Fitting a nanobody to a DUF3024 protein

A methionine on a strand of the target lay at the center of this binding site, ringed by leucine and aromatic side chains from the starting nanobody. The target was a DUF3024 domain-containing protein from Flavobacteriaceae. All structures and binding effects described here came from a prediction model, not from experiments.

Target sequence: MQIDLVSKLTHDYLASRLAPNQKKEDQNIFFTYENQTLEIYSIMEGFDGTSVKFPNAKAKRIKSKGIWKVYCMGQSMKWELYKPHSEVKDINEFLKLIDKDKYTMFWS

Starting nanobody: QVQLQESGGGLVQAGGSLRLSCAASAALSSPYLMGWYRQAPGKERAAAAAASSGGRTHAADSVKGRFTISRDNAKNTVYLQMNSLKPEDTAVYYCAAWNLKTGAFDYWGQGTQVTVSS

Backbone model:
């Protein structure tokens, strides 16, 4: 039984963000972690009976350099390097960065 | 408490156009996705189109190519340009603000009626 540290830290972060009156089964913010890439996204339901993914933040592991590159979603609906702070050393730093959202680029 | 007020609804012939406006009483920039939802008689409310403060948009397949959403953050207003209207577009259209950071609807407007006659 293995749970990788990236997934555990991210899961715990997202769980901590539920509103006080929001139940866990009503959570609409999720992540994937595969191929050295962590993506955090929102799911909105109701578009002709379908759900729609709104990608918010991405971190890509660069093992050779011991860093993660940080991305935000641009107007073109393409991932753009997060120029204010494009590299972090670990996932905790990434999660703090997107939570603070100093330049309002992750949740816009 | 932010309030959303829709305008621009009315009666129009099939093939015609309407432009809906939704004004927010205060700034609703990040983290809000502002959108238009519609409820036809006897049906559940469904999303038609939505726009984030950063310019990300989505429209339902049933309205793509006909409806265009735009958002003016300086005026706290979102617009829905509806072209090539069909009788099946007849519905009450609601403005709503969905919080990308929590995944919840925080604000709803009271709705504006759109009626498309054949």
């Amino acid at each position: 039984m293995q749970i990788d540290l990236v997934s555990k830290l991210t899961h715990d972060y997202l769980a901590s963000r539920l509103a006080p009156n929001q139940k866990k089964e009503d959570q609409n913010i999720f992540f994937t972690y595969e191929n050295q890439t962590l993506e955090i996204y929102s799911i909105m339901e109701g578009f002709d009976g379908t759900s729609v993914k709104f990608p918010n933040a991405k971190a890509k592991r660069i093992k050779s350099k011991g860093i993660w590159k940080v991305y935000c979603m641009g107007q073109s609906m393409k991932w753009e390097l997060y120029k204010p702070h494009s590299e972090v050393k670990d996932i905790n730093e990434f999660l703090k960065l997107i939570d603070k959202d100093k330049y309002t680029m992750f949740w816009s | 408490q932010v309030q959303l007020q829709e305008s621009g609804g009315g009666l129009v012939q099939a093939g015609g156009s309407l432009r809906l406006s939704c004004a927010a009483s205060a700034a609703l920039s990040s983290p809000y996705l502002m959108g238009w939802y519609r409820q036809a008689p006897g049906k559940e409310r469904a999303a038609a189109a939505a726009a984030s403060s950063g310019g990300r948009t989505h429209a339902a397949d049933s309205v793509k190519g006909r409806f265009t959403i735009s958002r003016d953050n300086a005026k706290n207003t979102v617009y829905l340009q509806m072209n090539s209207l069909k009788p099946e577009d007849t519905a009450v259209y609601y403005c709503a603000a969905w919080n990308l950071k929590t995944g919840a609807f925080d604000y709803w407007g009271q709705g504006t009626q759109v009626t498309v006659s054949s």

Numbering runs sequentially along each chain, with no antibody scheme. The methionine was target M44, and around it sat binder L33 in CDR1, Y37 in the framework, and W98 and F105 in CDR3. CDR2 faced target F54, M73 and M77, while all three loops approached the target's terminal W107 and S108. Each candidate was built on the best design so far, called the template, and compared with it.

The first candidate, G55L+W98Y, left predicted binding about the same, and the template stayed. In CDR2, leucine rested against target Q75, which glycine had only grazed. In CDR3, tyrosine exchanged tryptophan's packing on target S42, I43 and M44 for contact with N28 and a hydrogen bond to the I43 backbone. Gains and losses may have canceled.

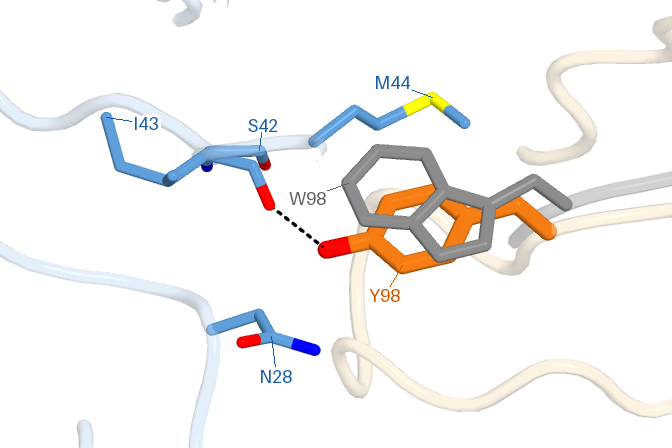
W98Y near target N28, S42, I43 and M44, with the old side chain gray, the new one orange and target residues blue. Only one of the repeated predictions is pictured each time, with dashes for its possible hydrogen bonds; the text goes by what most predictions agree on, which may be fewer bonds.

L33F was predicted to diminish binding greatly. Leucine had bridged target M44 and F54, whereas phenylalanine kept only F54, and binder S30 and G54 lost hydrogen bonds to the target's terminal residues. The rigid ring probably fitted this space poorly, despite being hydrophobic like leucine.

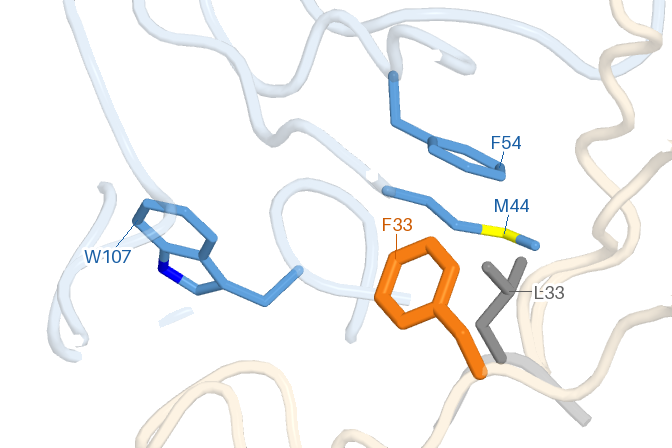
L33F beside target M44, F54 and W107.

L33E+R56E came out far behind in the prediction, and the nanobody could not be placed reliably. Binder L33 had occupied a greasy patch, an unlikely home for a charge, while R56 had hydrogen-bonded to target P55 and N56 and lain against M73 and M77. Either glutamate could have been responsible.

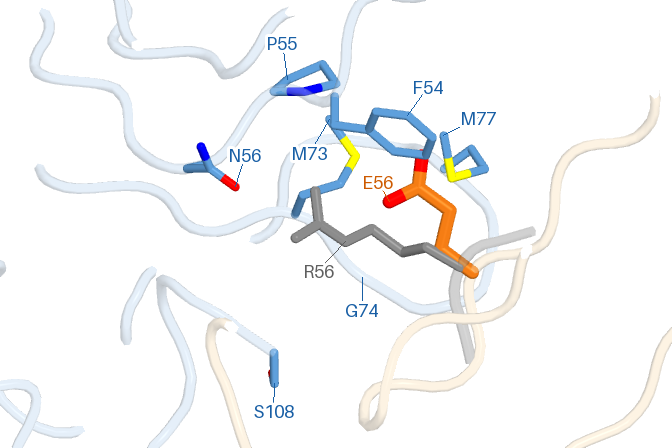
R56E laid onto the earlier design's pose, near target P55, N56, M73 and M77.

With G55N+A104R, predicted binding was stronger, and the pair entered the template. Alanine in CDR3 had made no lasting contact, but the longer arginine reached target loop residues A19 and Q22. The CDR2 asparagine found no steady partner where glycine had brushed target Q75. The added reach is a plausible explanation, although the substitutions were not separated here.

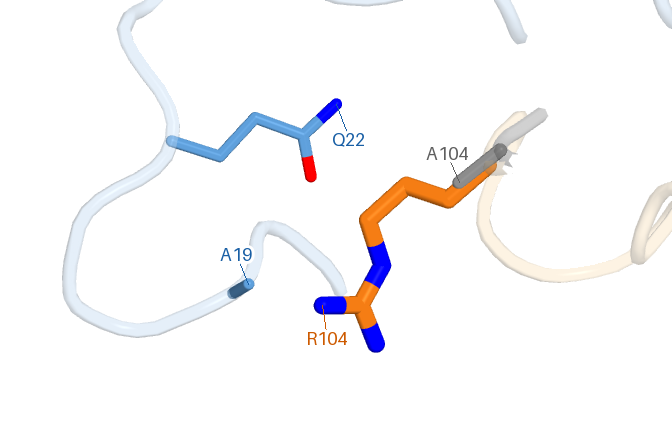
A104R with target A19 and Q22.

S52Q+L100A was far inferior by the score and gave no trustworthy binding arrangement. The CDR2 serine had hydrogen-bonded to the backbone of target S108, and the CDR3 leucine had covered target F54 and W107. Glutamine may have been too long for the first role, or alanine too small for the second.

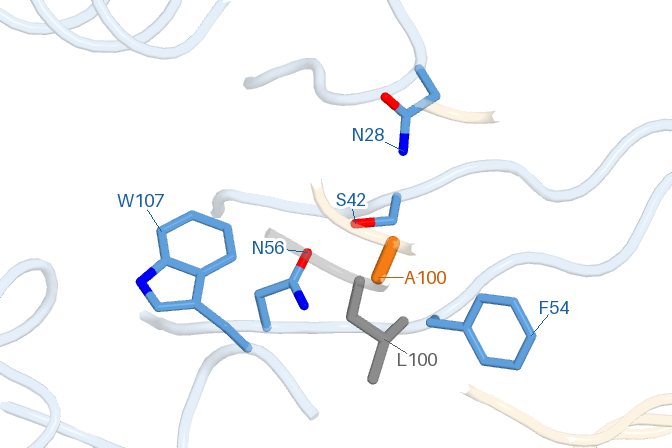
L100A near target S42, F54 and W107.

P31S+W98F came out ahead in the prediction and became the template. Binder position 31 only skimmed target W107, before and after. Phenylalanine at 98 retained target S42 and M44 and traded I43 for N28. The whole nanobody also shifted, bringing framework Y37 against target E45, and framework E44 and R45 to target F47, while binder S30 and A47 lost earlier contacts. Either substitution could have encouraged this new seating.

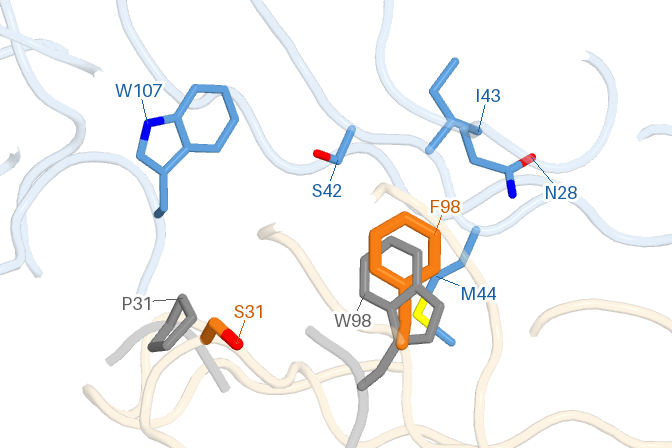
W98F and P31S with target N28, S42, M44 and W107.

Predicted binding was much weaker with A51Y, and the complex had no dependable geometry. This CDR2 alanine had scarcely reached target F54. A bulky tyrosine may have disturbed the loop, but there were no reliable new contacts to confirm that.

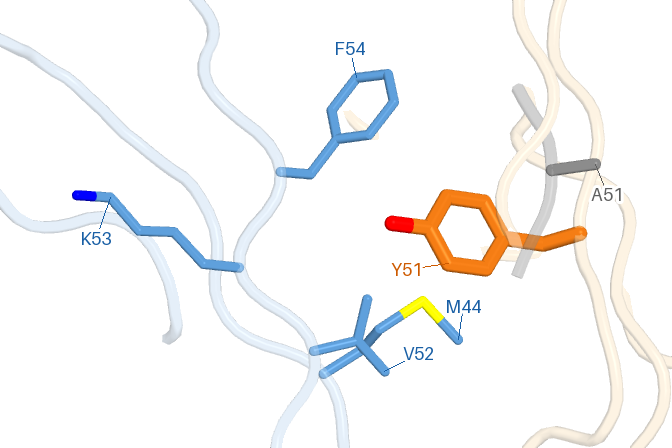
A51Y near target M44, V52, K53 and F54.

L33I+R56Y fell far behind the template in the prediction. Isoleucine still touched target M44 and F54. Tyrosine kept target M77 but turned toward K53, F54 and P55, giving up arginine's contacts with M73, G74 and S108. Framework Y37 and A47 lost contacts too. The changed branching at binder position 33, the loss of arginine's reach, or both may have unsettled the fit.

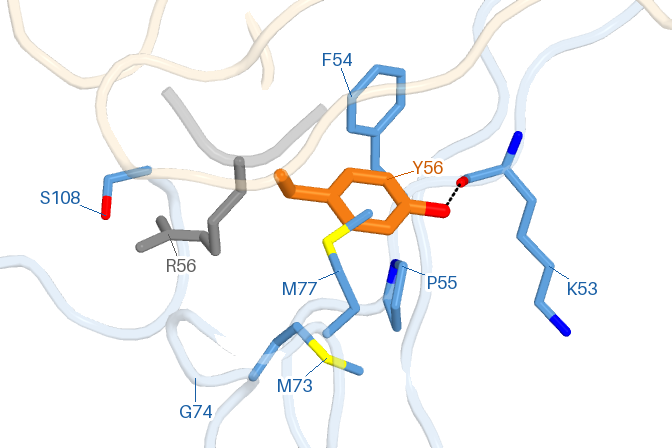
R56Y among target K53, F54, P55, M73 and M77.

L100M was predicted to boost binding and was carried forward. Methionine preserved leucine's backbone hydrogen bond to target R17 and its packing against W107 and S108, and it also reached S42. In CDR2, G54 gained a backbone hydrogen bond with target S108 and S52 met target F54, though N55 lost its bond to target Q75. A flexible, unbranched side chain seemed to suit this recess.

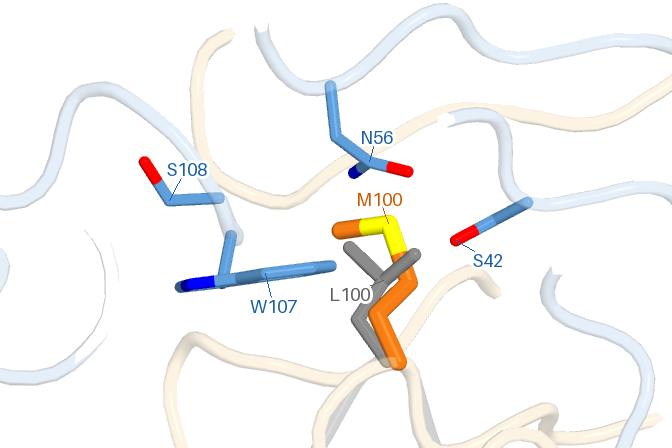
L100M with target S42, N56, W107 and S108.

For G54Y+G103K, predicted binding was far weaker. Both binder glycines had formed backbone-to-backbone hydrogen bonds, G54 with target S108 and G103 with target N28, and both bonds disappeared. Lysine instead lay against target R17 and I29, putting positive charges close together. Repulsion and the loss of glycine's backbone freedom were both plausible costs.

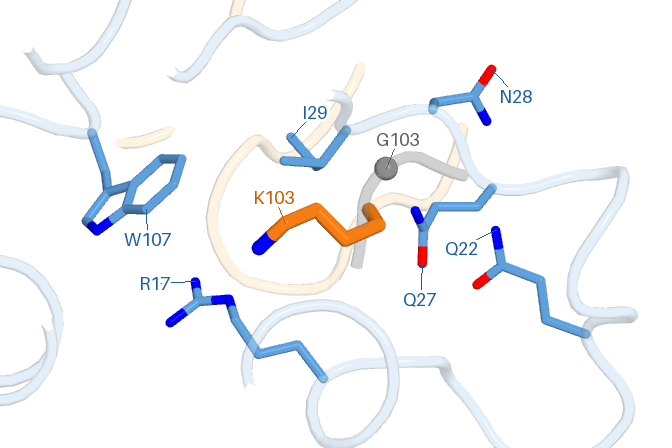
G103K near target R17, N28 and I29.

By the score, R56Q+H58Y was greatly inferior. Glutamine hydrogen-bonded to the backbone of target M73 and G74, where arginine had packed. Tyrosine kept target F54 and reached P55 and M77, but dropped histidine's contact with V52 and its hydrogen bond to the K53 backbone. Binder S52 and G54 also lost their bonds to target S108, suggesting a poorer fit across CDR2.

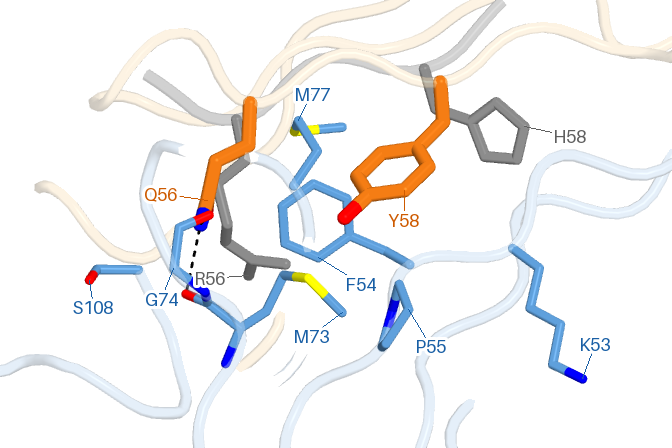
R56Q and H58Y with target K53, F54, M73, G74 and M77.

R104S was predicted to diminish binding. Arginine had rested on target Q22, while the short serine only skirted Q22, D26 and N28. This single substitution supported the idea that length at binder position 104 helped CDR3 reach the target loop.

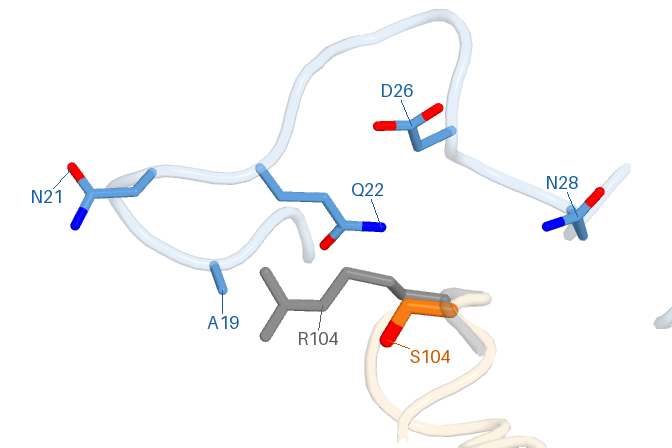
R104S beside target Q22, D26 and N28.

F98L came out roughly level in the prediction, so the template kept phenylalanine. Leucine held on to target N28 but not S42 or M44, and binder F105 picked up contact with N28. An aromatic ring was apparently not essential here, perhaps because other binder residues still covered target M44.

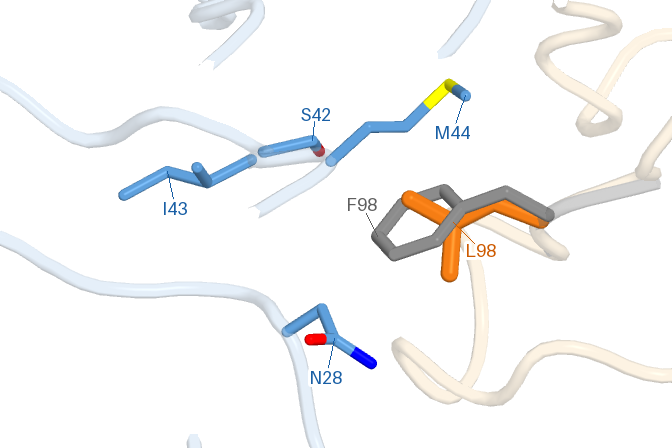
F98L with target N28, S42, I43 and M44.

G35N made predicted binding much weaker. Both glycine and asparagine at this CDR1 position merely brushed target M44, so their direct contacts did not explain the drop. However, binder A50 lost its packing on target M44 and F54, and binder G54 its bond to target S108. The added side chain may have crowded its neighbors within the nanobody.

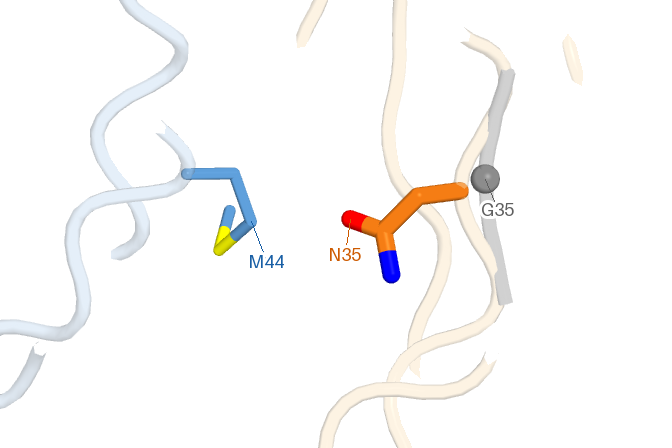
G35N next to target M44.

M100Y proved far inferior by the score. Tyrosine retained target S42 and W107 and formed hydrogen bonds with N28 and W107, but lost methionine's links to R17 and S108. Binder K101 ended up near the like-charged target R17, and framework Y37 and A47 lost contacts. Accommodating the ring seemed to cost more across the interface than it gained locally.

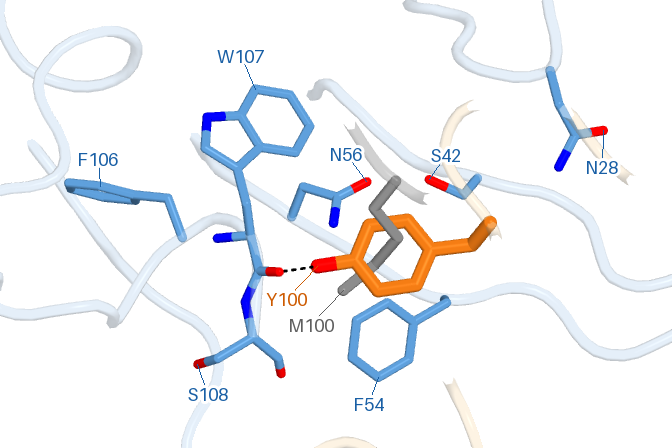
M100Y among target N28, S42, W107 and S108.

S30T made little difference to predicted binding and was not kept. Serine in CDR1 had only grazed target W107 and S108, and threonine did likewise while also brushing T104. An extra methyl group at the rim probably had little to act on.

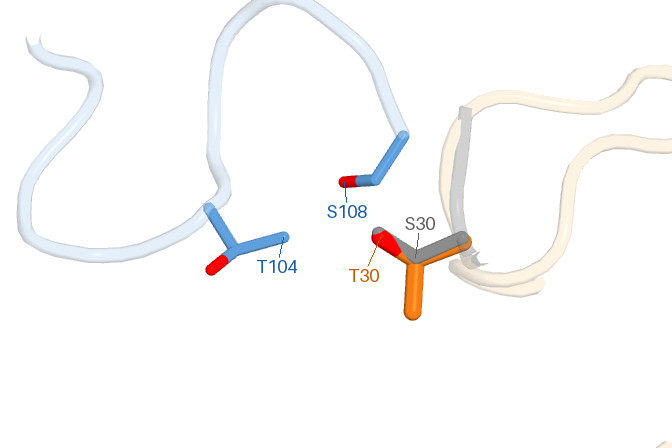
S30T near target T104 and S108.

R56Y+H58N was predicted to diminish binding sharply. Tyrosine retained target M73 and M77, lost G74 and added F54 and P55. Asparagine preserved histidine's hydrogen bond to the target K53 backbone. Farther off, binder G54 lost its bond to target Q75 and binder F98 its contact with target S42, hinting that the disturbance spread beyond the substituted residues.

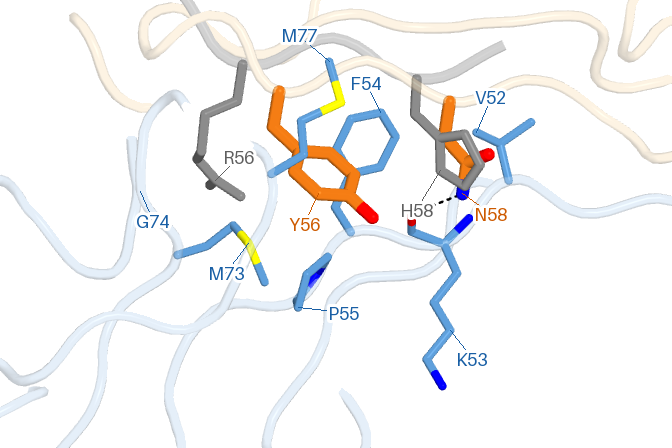
R56Y and H58N with target K53, F54, P55, M73 and M77.

H58N alone was superior by the score and joined the template. Asparagine kept target V52, F54 and the hydrogen bond to the K53 backbone, and exchanged packing on K53 for M77, although binder S52 slipped off target F54. A compact polar group appeared to serve this strand well. The result also pointed to R56Y as the damaging part of the preceding pair.

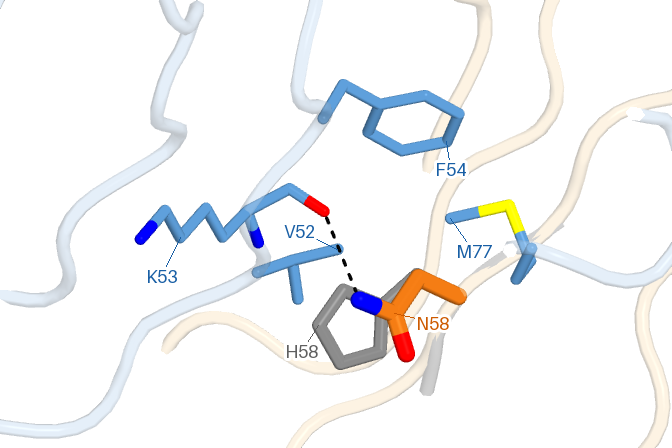
H58N beside target V52, K53, F54 and M77.

That candidate was the best design overall. It carried P31S+G55N+H58N+W98F+L100M+A104R, came out far ahead of the starting nanobody in the prediction, and had a confidently modelled interface.

Final nanobody: QVQLQESGGGLVQAGGSLRLSCAASAALSSSYLMGWYRQAPGKERAAAAAASSGNRTNAADSVKGRFTISRDNAKNTVYLQMNSLKPEDTAVYYCAAFNMKTGRFDYWGQGTQVTVSS

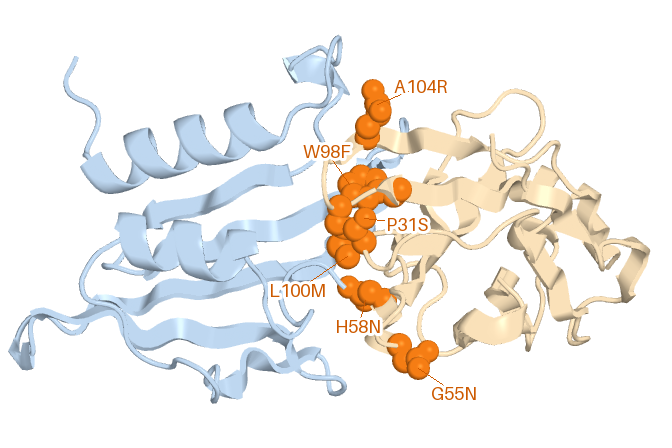
The whole final complex, with the target pale blue, the binder pale orange and side chains that differ from the start as orange spheres.

Against this target, the predictions favored a closely fitted hydrophobic center. Binder L33 and A50 bridged target M44 and F54, and binder Y37, F98 and F105 completed the cover over M44. Position 98 tolerated leucine, whereas every candidate that replaced L33 fell far behind. At binder position 100, flexible methionine was the preferred way to span target S42, W107 and S108.

Around that center, the predictions favored long arginines at binder 56, against target M73 and M77, and at binder 104, against target Q22, with a compact asparagine at 58 bonding to the target K53 backbone. Binder S52, G54 and G103 supplied hydrogen bonds to target S108 and N28 and seemed best left small, though they were changed only in paired substitutions. The predictions argued against aromatic rings at binder 33, 51, 56 and 100, against added bulk at 35 and, less certainly, against a negative charge in the hydrophobic center or a positive one beside target R17.